# Replacements in a nanobody against a cyanobacterial DUF1330 protein

The starting design is a 122-residue nanobody (VHH) modelled against a DUF1330 domain-containing protein from Cyanophyceae. All structures and changes in binding described here come from prediction, and none from measurement.

Target sequence: MSTIMITVGNLAENGAESLERYAQGVIPLLEQAGVKILGRYQGIEALVGEHPFDLVAVMEFPSLEAMKQFLASDAYGAMIPDRERAFKYLRTFACNTL

Starting nanobody sequence: QVQLVESGGGLVQAGGSLRLSCAASGSISSFPSMGWYRQAPGKQRELVAVILFGGLALYADSVEGRSTISSDNAKNTVYLQLSSLKPEDTAVYYCNAKKRPEDNALRYYDYWGQGTQVTVSS

The two are predicted to dock like this:
């Protein structure tokens, strides 16, 4: 039924302004899609493994289908240029709750 | 409607420090973003530092390591501490806040202060 999205990322050089624009554009879209933002976290350091992440977000979507539709939507698509300028590394993946 | 009043600008020698303040007319804990931009003569306004949703501080690369943005919710004030100032930091510094309109608009309104002059002499 509900599906968890986890996003991890690293900020690009000079990415602060683009990240601000991306966040301000995407948050209202998430709210309109009924997404619950479960947590947003700023990375401190890598404890196991070698890749630290700067930002981590955890969100709950109504379903995997809703998640895919959101990412494929024209409204979200308009935010991709700012996303690409903001992040030098970004991974987003769908999860079930155990 | 949000009113923002900056203070703390002035003339300072290179290598010096300044603390800018931005007092808001309402609770700053309700703003998705508050921060500082600057504009030097003949240049476009550029981001200096911003606090995003829940306390994430972001800095322009040109001031990273020389600046700290912070907030005091009890005083409805956002601060920008600038250190190791250089002549190229000379600009008018503007406080900015973003607020979502009550009518569910997809975009935030930007509110701007009138600006405070920072002049760094060599």
């Amino acid at each position: 039924m509900s599906t968890i999205m986890i996003t991890v990322g690293n900020l690009a050089e000079n990415g602060a302004e683009s990240l601000e624009r991306y966040a301000q554009g995407v948050i209202p879209l998430l709210e309109q899609a009924g997404v619950k933002i479960l947590g947003r976290y700023q990375g401190i350091e890598a404890l196991v493994g070698e890749h630290p992440f700067d930002l981590v977000a955890v969100m709950e979507f109504p379903s995997l289908e809703a998640m895919k539709q959101f990412l494929a939507s024209d409204a979200y698509g308009a935010m991709i240029p700012d996303r690409e300028r903001a992040f030098k590394y970004l991974r987003t993946f769908a999860c079930n709750t155990l | 409607q949000v009113q923002l009043v900056e203070s703390g600008g002035g003339l300072v020698q290179a290598g010096g420090s300044l603390r800018l303040s931005c007092a808001a007319s309402g609770s700053i804990s309700s703003f998705p973003s508050m921060g500082w931009y600057r504009q030097a003569p003949g240049k476009q306004r550029e981001l200096v530092a911003v606090i995003l949703f829940g306390g994430l501080a972001l800095y322009a690369d040109s001031v990273e390591g020389r600046s700290t943005i912070s907030s005091d919710n009890a005083k409805n004030t956002v601060y920008l501490q600038l250190s190791s100032l250089k002549p190229e930091d000379t600009a008018v510094y503007y406080c900015n806040a973003k607020k979502r309109p009550e009518d569910n608009a997809l975009r935030y309104y930007d509110y701007w202060g009138q600006g405070t002059q920072v002049t760094v002499s060599s």

Residues are numbered sequentially along each chain, without an antibody numbering scheme. The nanobody lies along a helical stretch of the target, from Ala16 to Gln32. Target Glu20 receives hydrogen bonds from binder Ser33 and Tyr37 and forms a salt bridge with Lys98. From CDR2, Leu52, Phe53, Leu56 and Leu58 cover the helix and neighbouring strands. From CDR3, Tyr108 rests on target Gln24, Arg100 pairs with Glu31, and Leu106 meets Gln32. In the framework, Leu47 lies against target Ala16 and Glu17, and Asp61 hydrogen-bonds to the backbone of Asn14.

Every replacement is in the nanobody. Each mutant is built on and compared with the baseline, meaning the best design up to that point.

## 1. G55R/A57K/Y108F

G55R/A57K/Y108F is superior to the starting design by the score and becomes the baseline. In CDR3, Tyr108 packs against target Gln24, while Phe108 reaches both Gln24 and Pro28. A ring without the hydroxyl may sit more comfortably beside the nonpolar proline. In CDR2, Arg55 makes no lasting contact and Lys57 only grazes target Gln42, so the CDR3 change is the most visible, but the credit cannot be divided.

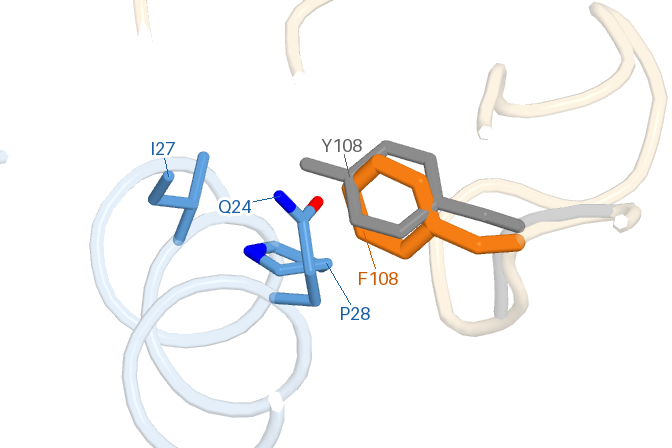
Y108F near target Gln24, Ile27 and Pro28, with the old side chain in gray, the new one in orange and target residues in blue. Dashes in these pictures mark polar contacts in a single prediction; the text follows the consensus of the predictions, so the two can differ.

## 2. Y59F/R100T/F108I

With Y59F/R100T/F108I, the design is far inferior by the score and has no reliable docked position. Threonine cannot reproduce the salt bridge from Arg100 to target Glu31, and isoleucine lacks the flat ring that Phe108 lays on Gln24 and Pro28. Either loss could matter. Tyr59, in CDR2, has only a marginal contact with target Ala16.

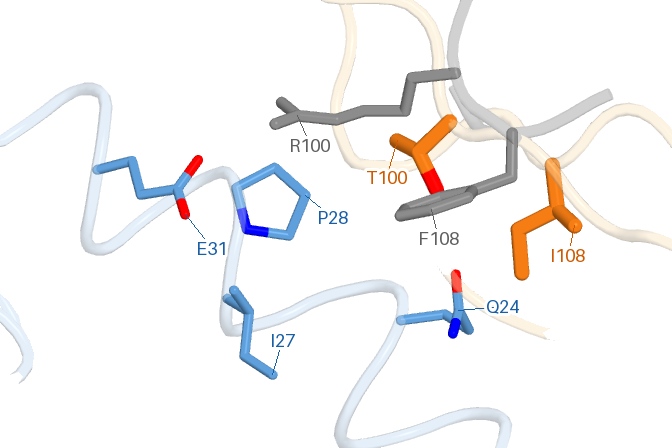
F108I and R100T beside target Gln24, Ile27, Pro28 and Glu31.

## 3. P32L

P32L is inferior by the score, and the baseline stays. Pro32, in CDR1, just brushes target Gln24. Leucine is longer and frees the backbone from the proline ring, but the mutant cannot be placed with confidence, so contacts do not explain the result.

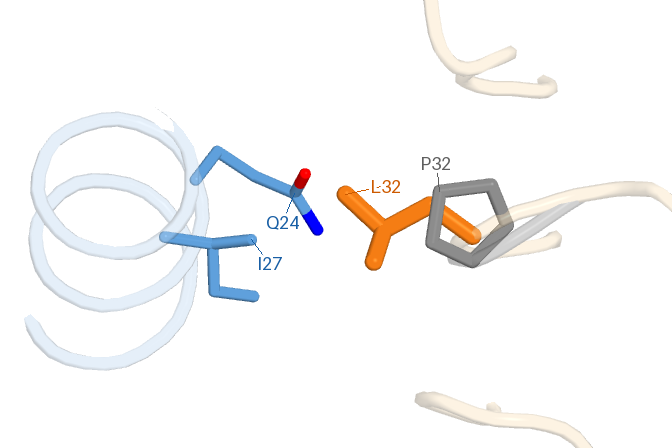
P32L, overlaid on the baseline pose, near target Gln24 and Ile27.

## 4. M34I/F108W

By the score, M34I/F108W is superior, and both replacements are kept. Where Phe108 covers target Gln24 and Pro28, Trp108 spreads over Ala23, Gln24 and Ile27 and adds a backbone-mediated hydrogen bond with Gln24. The broad indole plausibly suits this largely nonpolar patch of helix. Position 34, in CDR1, has no persistent target contact with either side chain, though an indirect contribution remains possible.

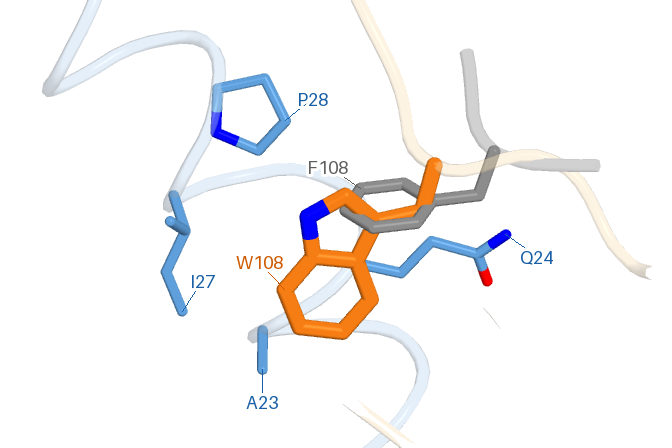
F108W with target Ala23, Gln24, Ile27 and Pro28.

## 5. R100M/L106Y

The mutant R100M/L106Y is much inferior by the score, and its binding mode is uncertain. In the baseline, Arg100 lies on target Pro28 and pairs with Glu31. Methionine keeps a long, flexible chain but gives up the charge. Tyrosine also adds bulk where Leu106 only skims target Pro28 and Gln32, and the two effects cannot be separated.

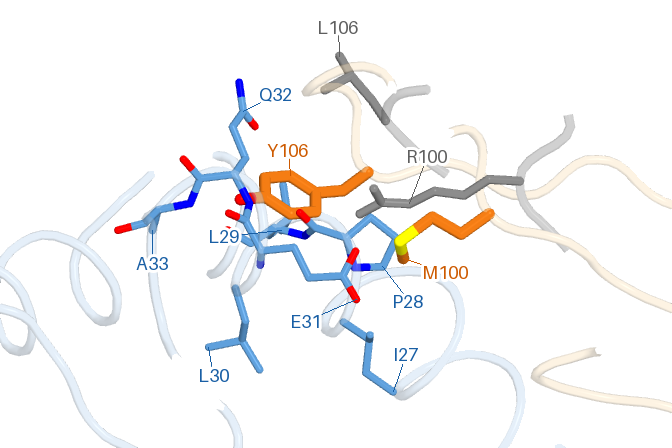
L106Y and R100M, overlaid on the baseline pose, along the target segment from Ile27 to Ala33.

## 6. Y109D

Y109D proves superior by the score and joins the baseline. Neither tyrosine nor aspartate at this CDR3 position holds a contact with the target. Elsewhere in the loop, Leu106 gains packing against target Gln32. The benefit may therefore come from a shift in how CDR3 sits, but the contacts offer little more explanation.

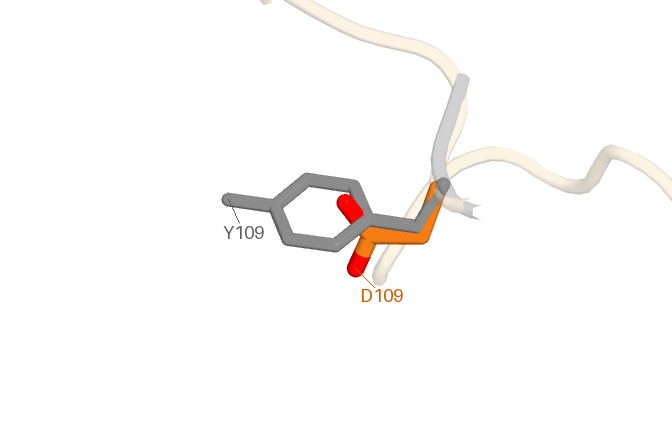
Y109D, with no target residue close enough to be drawn.

## 7. P101N/A105R/W108F

Combining P101N/A105R/W108F gives a design that is far inferior by the score. Phe108 lies on target Gln24 and Pro28, giving up the tryptophan's contacts with Ala23 and Ile27 and its hydrogen bond. Arg105 newly grazes target Pro28 and Glu31 without forming a salt bridge, and position 101 stays out of contact.

The losses spread further: binder Leu47 loses a backbone hydrogen bond with target Glu17, and both Leu47 and Lys98 stop packing on Glu20. This suggests that changes in CDR3 can unsettle distant parts of the interface.

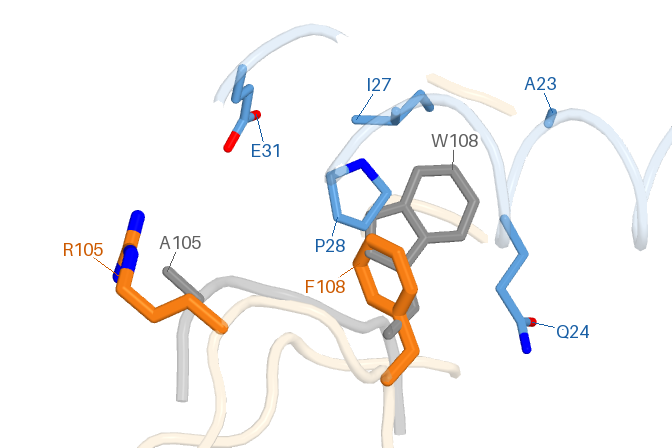
W108F and A105R near target Ala23, Gln24, Ile27, Pro28 and Glu31.

## 8. L56V/D110L

L56V/D110L comes out markedly inferior by the score, with no dependable model of the complex. Leu56, in CDR2, packs against Leu55 on a target strand, which the shorter valine may not reach. Asp110, in CDR3, hydrogen-bonds to target Gln24 in this baseline, something a leucine side chain cannot do. Either replacement could be responsible.

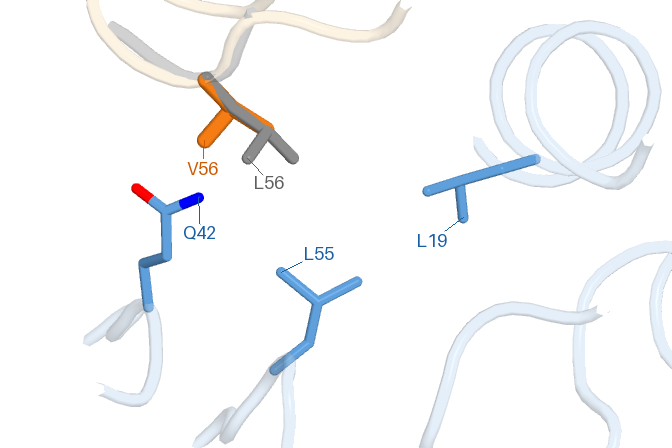
L56V, overlaid on the baseline pose, near target Leu19, Gln42 and Leu55.

## 9. R100Y

On its own, R100Y is far inferior by the score, and the docking becomes unreliable. Arg100 forms the salt bridge with target Glu31. Tyrosine is large and can donate a hydrogen bond, but it is neutral and rigid. This mutant isolates the position and supports the inference that Glu31 needs a positive partner with enough reach.

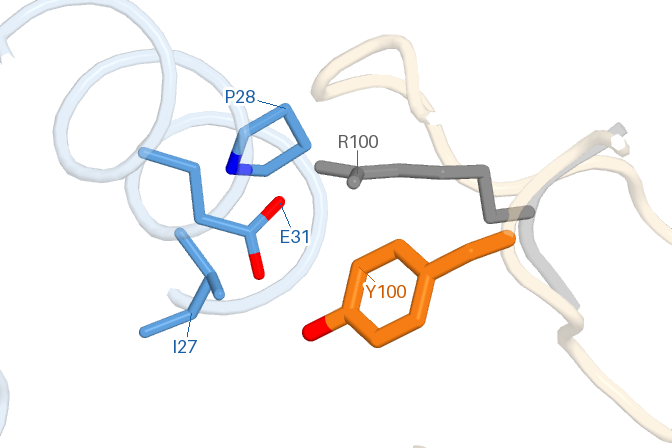
R100Y, overlaid on the baseline pose, near target Ile27, Pro28 and Glu31.

## 10. V50N

V50N is inferior by the score, by a wide margin, and leaves the placement in doubt. Val50, in CDR2, packs against target Glu20. A polar amide might seem a good match for a glutamate, but that carboxylate already has polar partners in the starting design. Valine probably supplies a snug nonpolar wall beside it, and its branched shape may also support the nanobody's own strand.

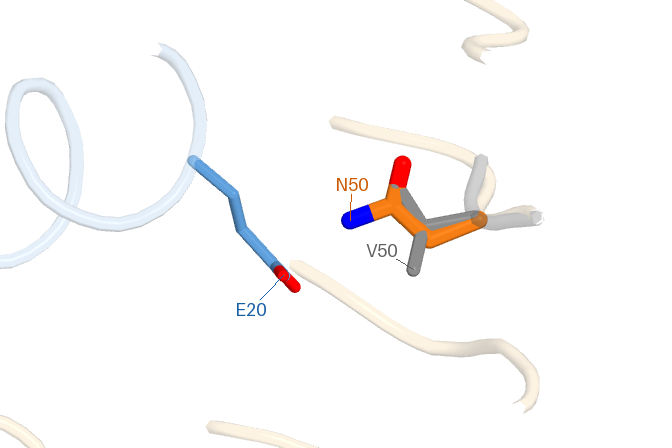
V50N, overlaid on the baseline pose, next to target Glu20.

## 11. Y59I/R100M/W108Q

For Y59I/R100M/W108Q, the result is far inferior by the score, and no convincing pose emerges. Methionine removes the charge facing target Glu31, while glutamine takes away the aromatic surface covering Ala23, Gln24 and Ile27. Tyr59, which hardly reaches target Ala16, loses its ring as well. The outcome fits a need for Arg100 and Trp108 without testing either separately.

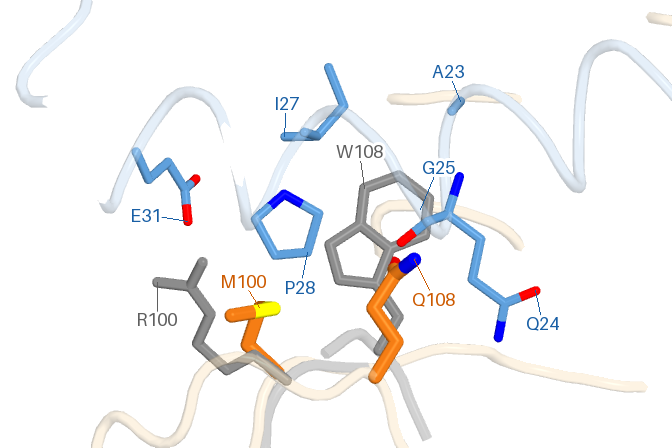
W108Q and R100M, overlaid on the baseline pose, near target Ala23, Gln24, Ile27, Pro28 and Glu31.

## 12. F53L/L58A/R107N

F53L/L58A/R107N is substantially inferior by the score, and its contacts cannot be assigned reliably. In the baseline, Phe53 bridges target Ile27 on the helix and Arg40 on a strand, and Leu58 rests on target Leu19. Shrinking both probably leaves gaps in the nonpolar face of CDR2. Arg107, in CDR3, has only a glancing contact with target Pro28, but its replacement may also contribute.

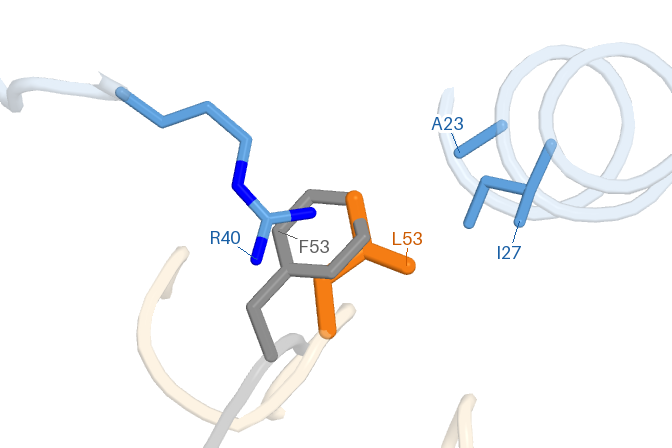
F53L beside target Ala23, Ile27 and Arg40.

## 13. A105V

By the score, A105V is inferior, so alanine is retained. Ala105 has no regular contact with the target, whereas Val105 packs on Pro28. At the same time, binder Asp110 loses its hydrogen bond to target Gln24. The extra bulk may shift CDR3, so that a new contact costs more elsewhere than it brings.

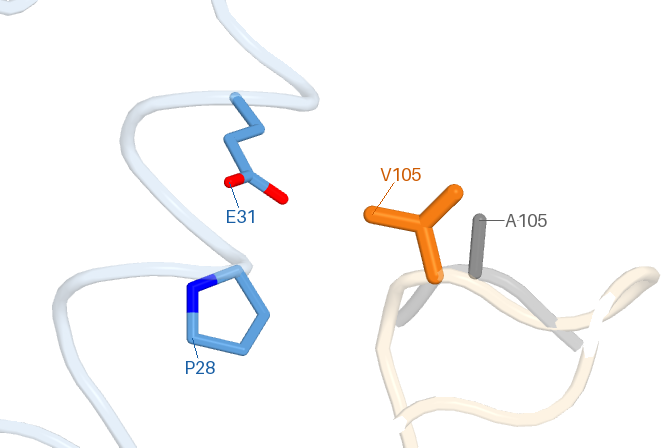
A105V near target Pro28 and Glu31.

## 14. A105K/W108F

The pair A105K/W108F is far inferior by the score. Lys105 finds no steady partner. Phe108 keeps only the packing on target Gln24, losing Ala23, Ile27 and the hydrogen bond. Binder Pro32 gains a backbone hydrogen bond with Gln24, but Asp110 loses its own bond to that residue and Leu47 comes away from target Glu20. As in mutant 7, a smaller ring and a longer residue at 105 accompany a thinner interface, with the share of each unknown.

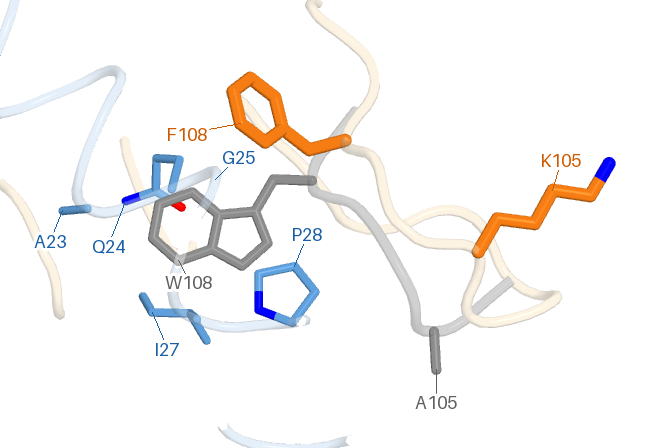
W108F and A105K with target Ala23, Gln24, Gly25, Ile27 and Pro28.

## 15. L52F/Y59F

L52F/Y59F ends up greatly inferior by the score, without a trustworthy pose. Leu52 sits against target Ala23, where a rigid phenyl ring may be too bulky. Tyr59 loses only its hydroxyl and has little contact with target Ala16, but it could have a role within the nanobody, so crowding at 52 is only one possible cause.

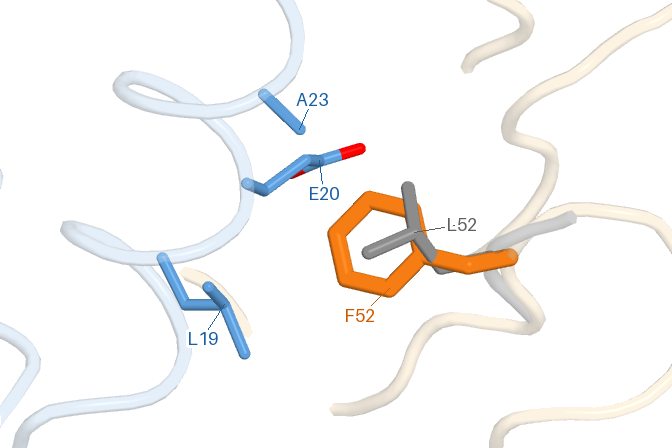
L52F, overlaid on the baseline pose, near target Leu19, Glu20 and Ala23.

## 16. Y59M/R100V

With Y59M/R100V, the nanobody is far inferior by the score and its position on the target is unresolved. Short, neutral valine cannot replace the arginine that pairs with target Glu31, in line with every other replacement at 100. Tyr59, at the edge of target Ala16, is never changed alone, so its own importance remains unclear.

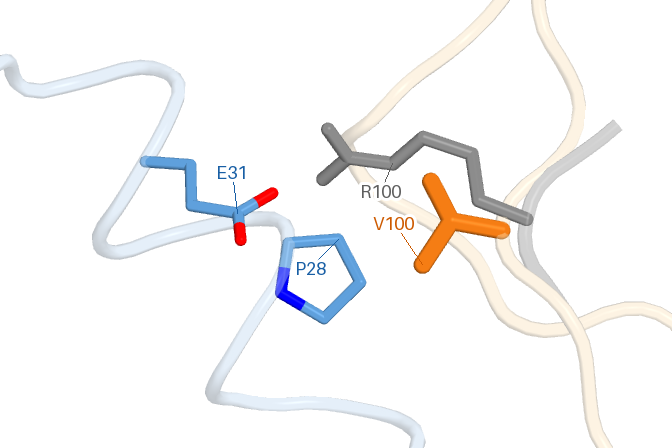
R100V, overlaid on the baseline pose, near target Pro28 and Glu31.

## 17. L58V/W108F

By the score, L58V/W108F is heavily inferior, and the modelled complex is uncertain. Valine shortens the side chain that meets target Leu19, and phenylalanine offers less surface than Trp108 lays over Ala23, Gln24 and Ile27. Trimming CDR2 and CDR3 together plausibly weakens the packing on both sides of the helix.

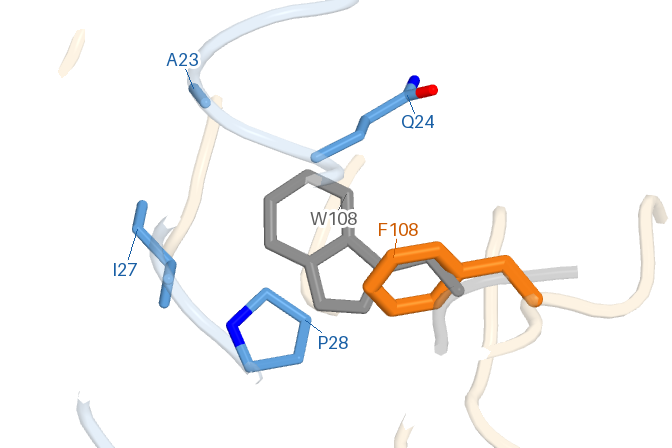
W108F near target Ala23, Gln24, Ile27 and Pro28.

## 18. P32L

P32L, made on the present baseline, is far superior by the score and is carried forward. Pro32 has no steady target contact here, whereas Leu32 packs on Gln24. Binder Ser33 gains packing on target Glu20, and Phe53 on Ala23. These gains appear to outweigh the packing lost by Leu47 on Glu20, Leu106 on Gln32 and Trp108 on Ala23.

The same replacement is inferior in mutant 3, before M34I, F108W and Y109D are present. Leucine therefore seems to help only in suitable surroundings, perhaps once Trp108 also lies against Gln24, although the enabling change is not isolated.

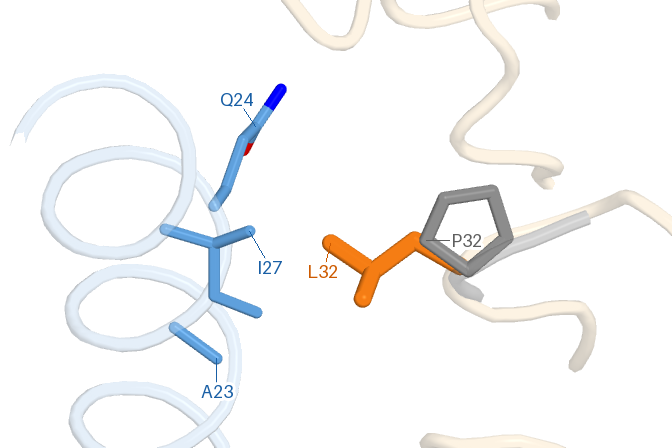
P32L with target Ala23, Gln24 and Ile27.

## The resulting design

The best design overall is mutant 18, which carries P32L/M34I/G55R/A57K/Y108W/Y109D relative to the start. It is far superior to the starting design by the score, and its interface is predicted with confidence.

Final nanobody sequence: QVQLVESGGGLVQAGGSLRLSCAASGSISSFLSIGWYRQAPGKQRELVAVILFGRLKLYADSVEGRSTISSDNAKNTVYLQLSSLKPEDTAVYYCNAKKRPEDNALRWDDYWGQGTQVTVSS

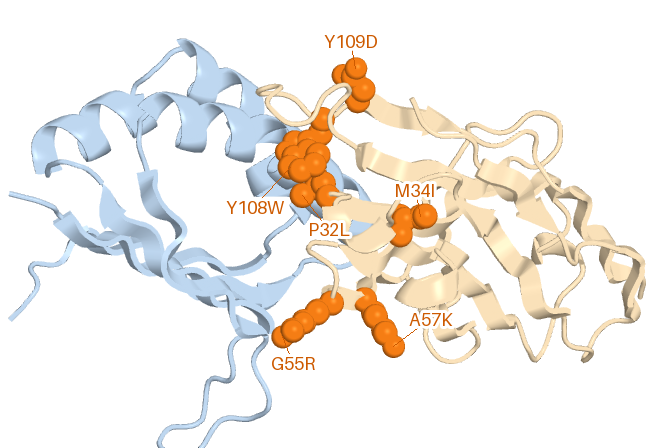
The whole final complex, with the target in pale blue, the nanobody in pale orange and the side chains that differ from the start as orange spheres.

## What the predictions favor against this target

The predictions favor a binder that meets the helix's acidic residues with charged or polar partners and covers the surface between them with nonpolar side chains. Target Glu20 takes a salt bridge from Lys98 and hydrogen bonds from Ser33 and Tyr37, with the small, nonpolar Val50 alongside. Target Glu31 calls for the long, positive Arg100. Around target Gln24, the preferred arrangement is a large aromatic at 108, the Asp110 hydrogen bond and, with these in place, Leu32. In CDR2, Leu52, Phe53, Leu56 and Leu58 cover target Leu19, Ala23, Ile27, Arg40 and Leu55, while framework Leu47 and Asp61 hold the end around Asn14 to Glu17.

The changes to avoid are a neutral residue at 100, asparagine at 50 and extra bulk at 105. Shrinking Trp108 or resizing the CDR2 side chains also looks unfavorable, though that evidence comes from combined replacements. Positions away from the target can still matter, as Asp109 shows, and a replacement that fares poorly on one baseline may be worth trying again after its neighbours change.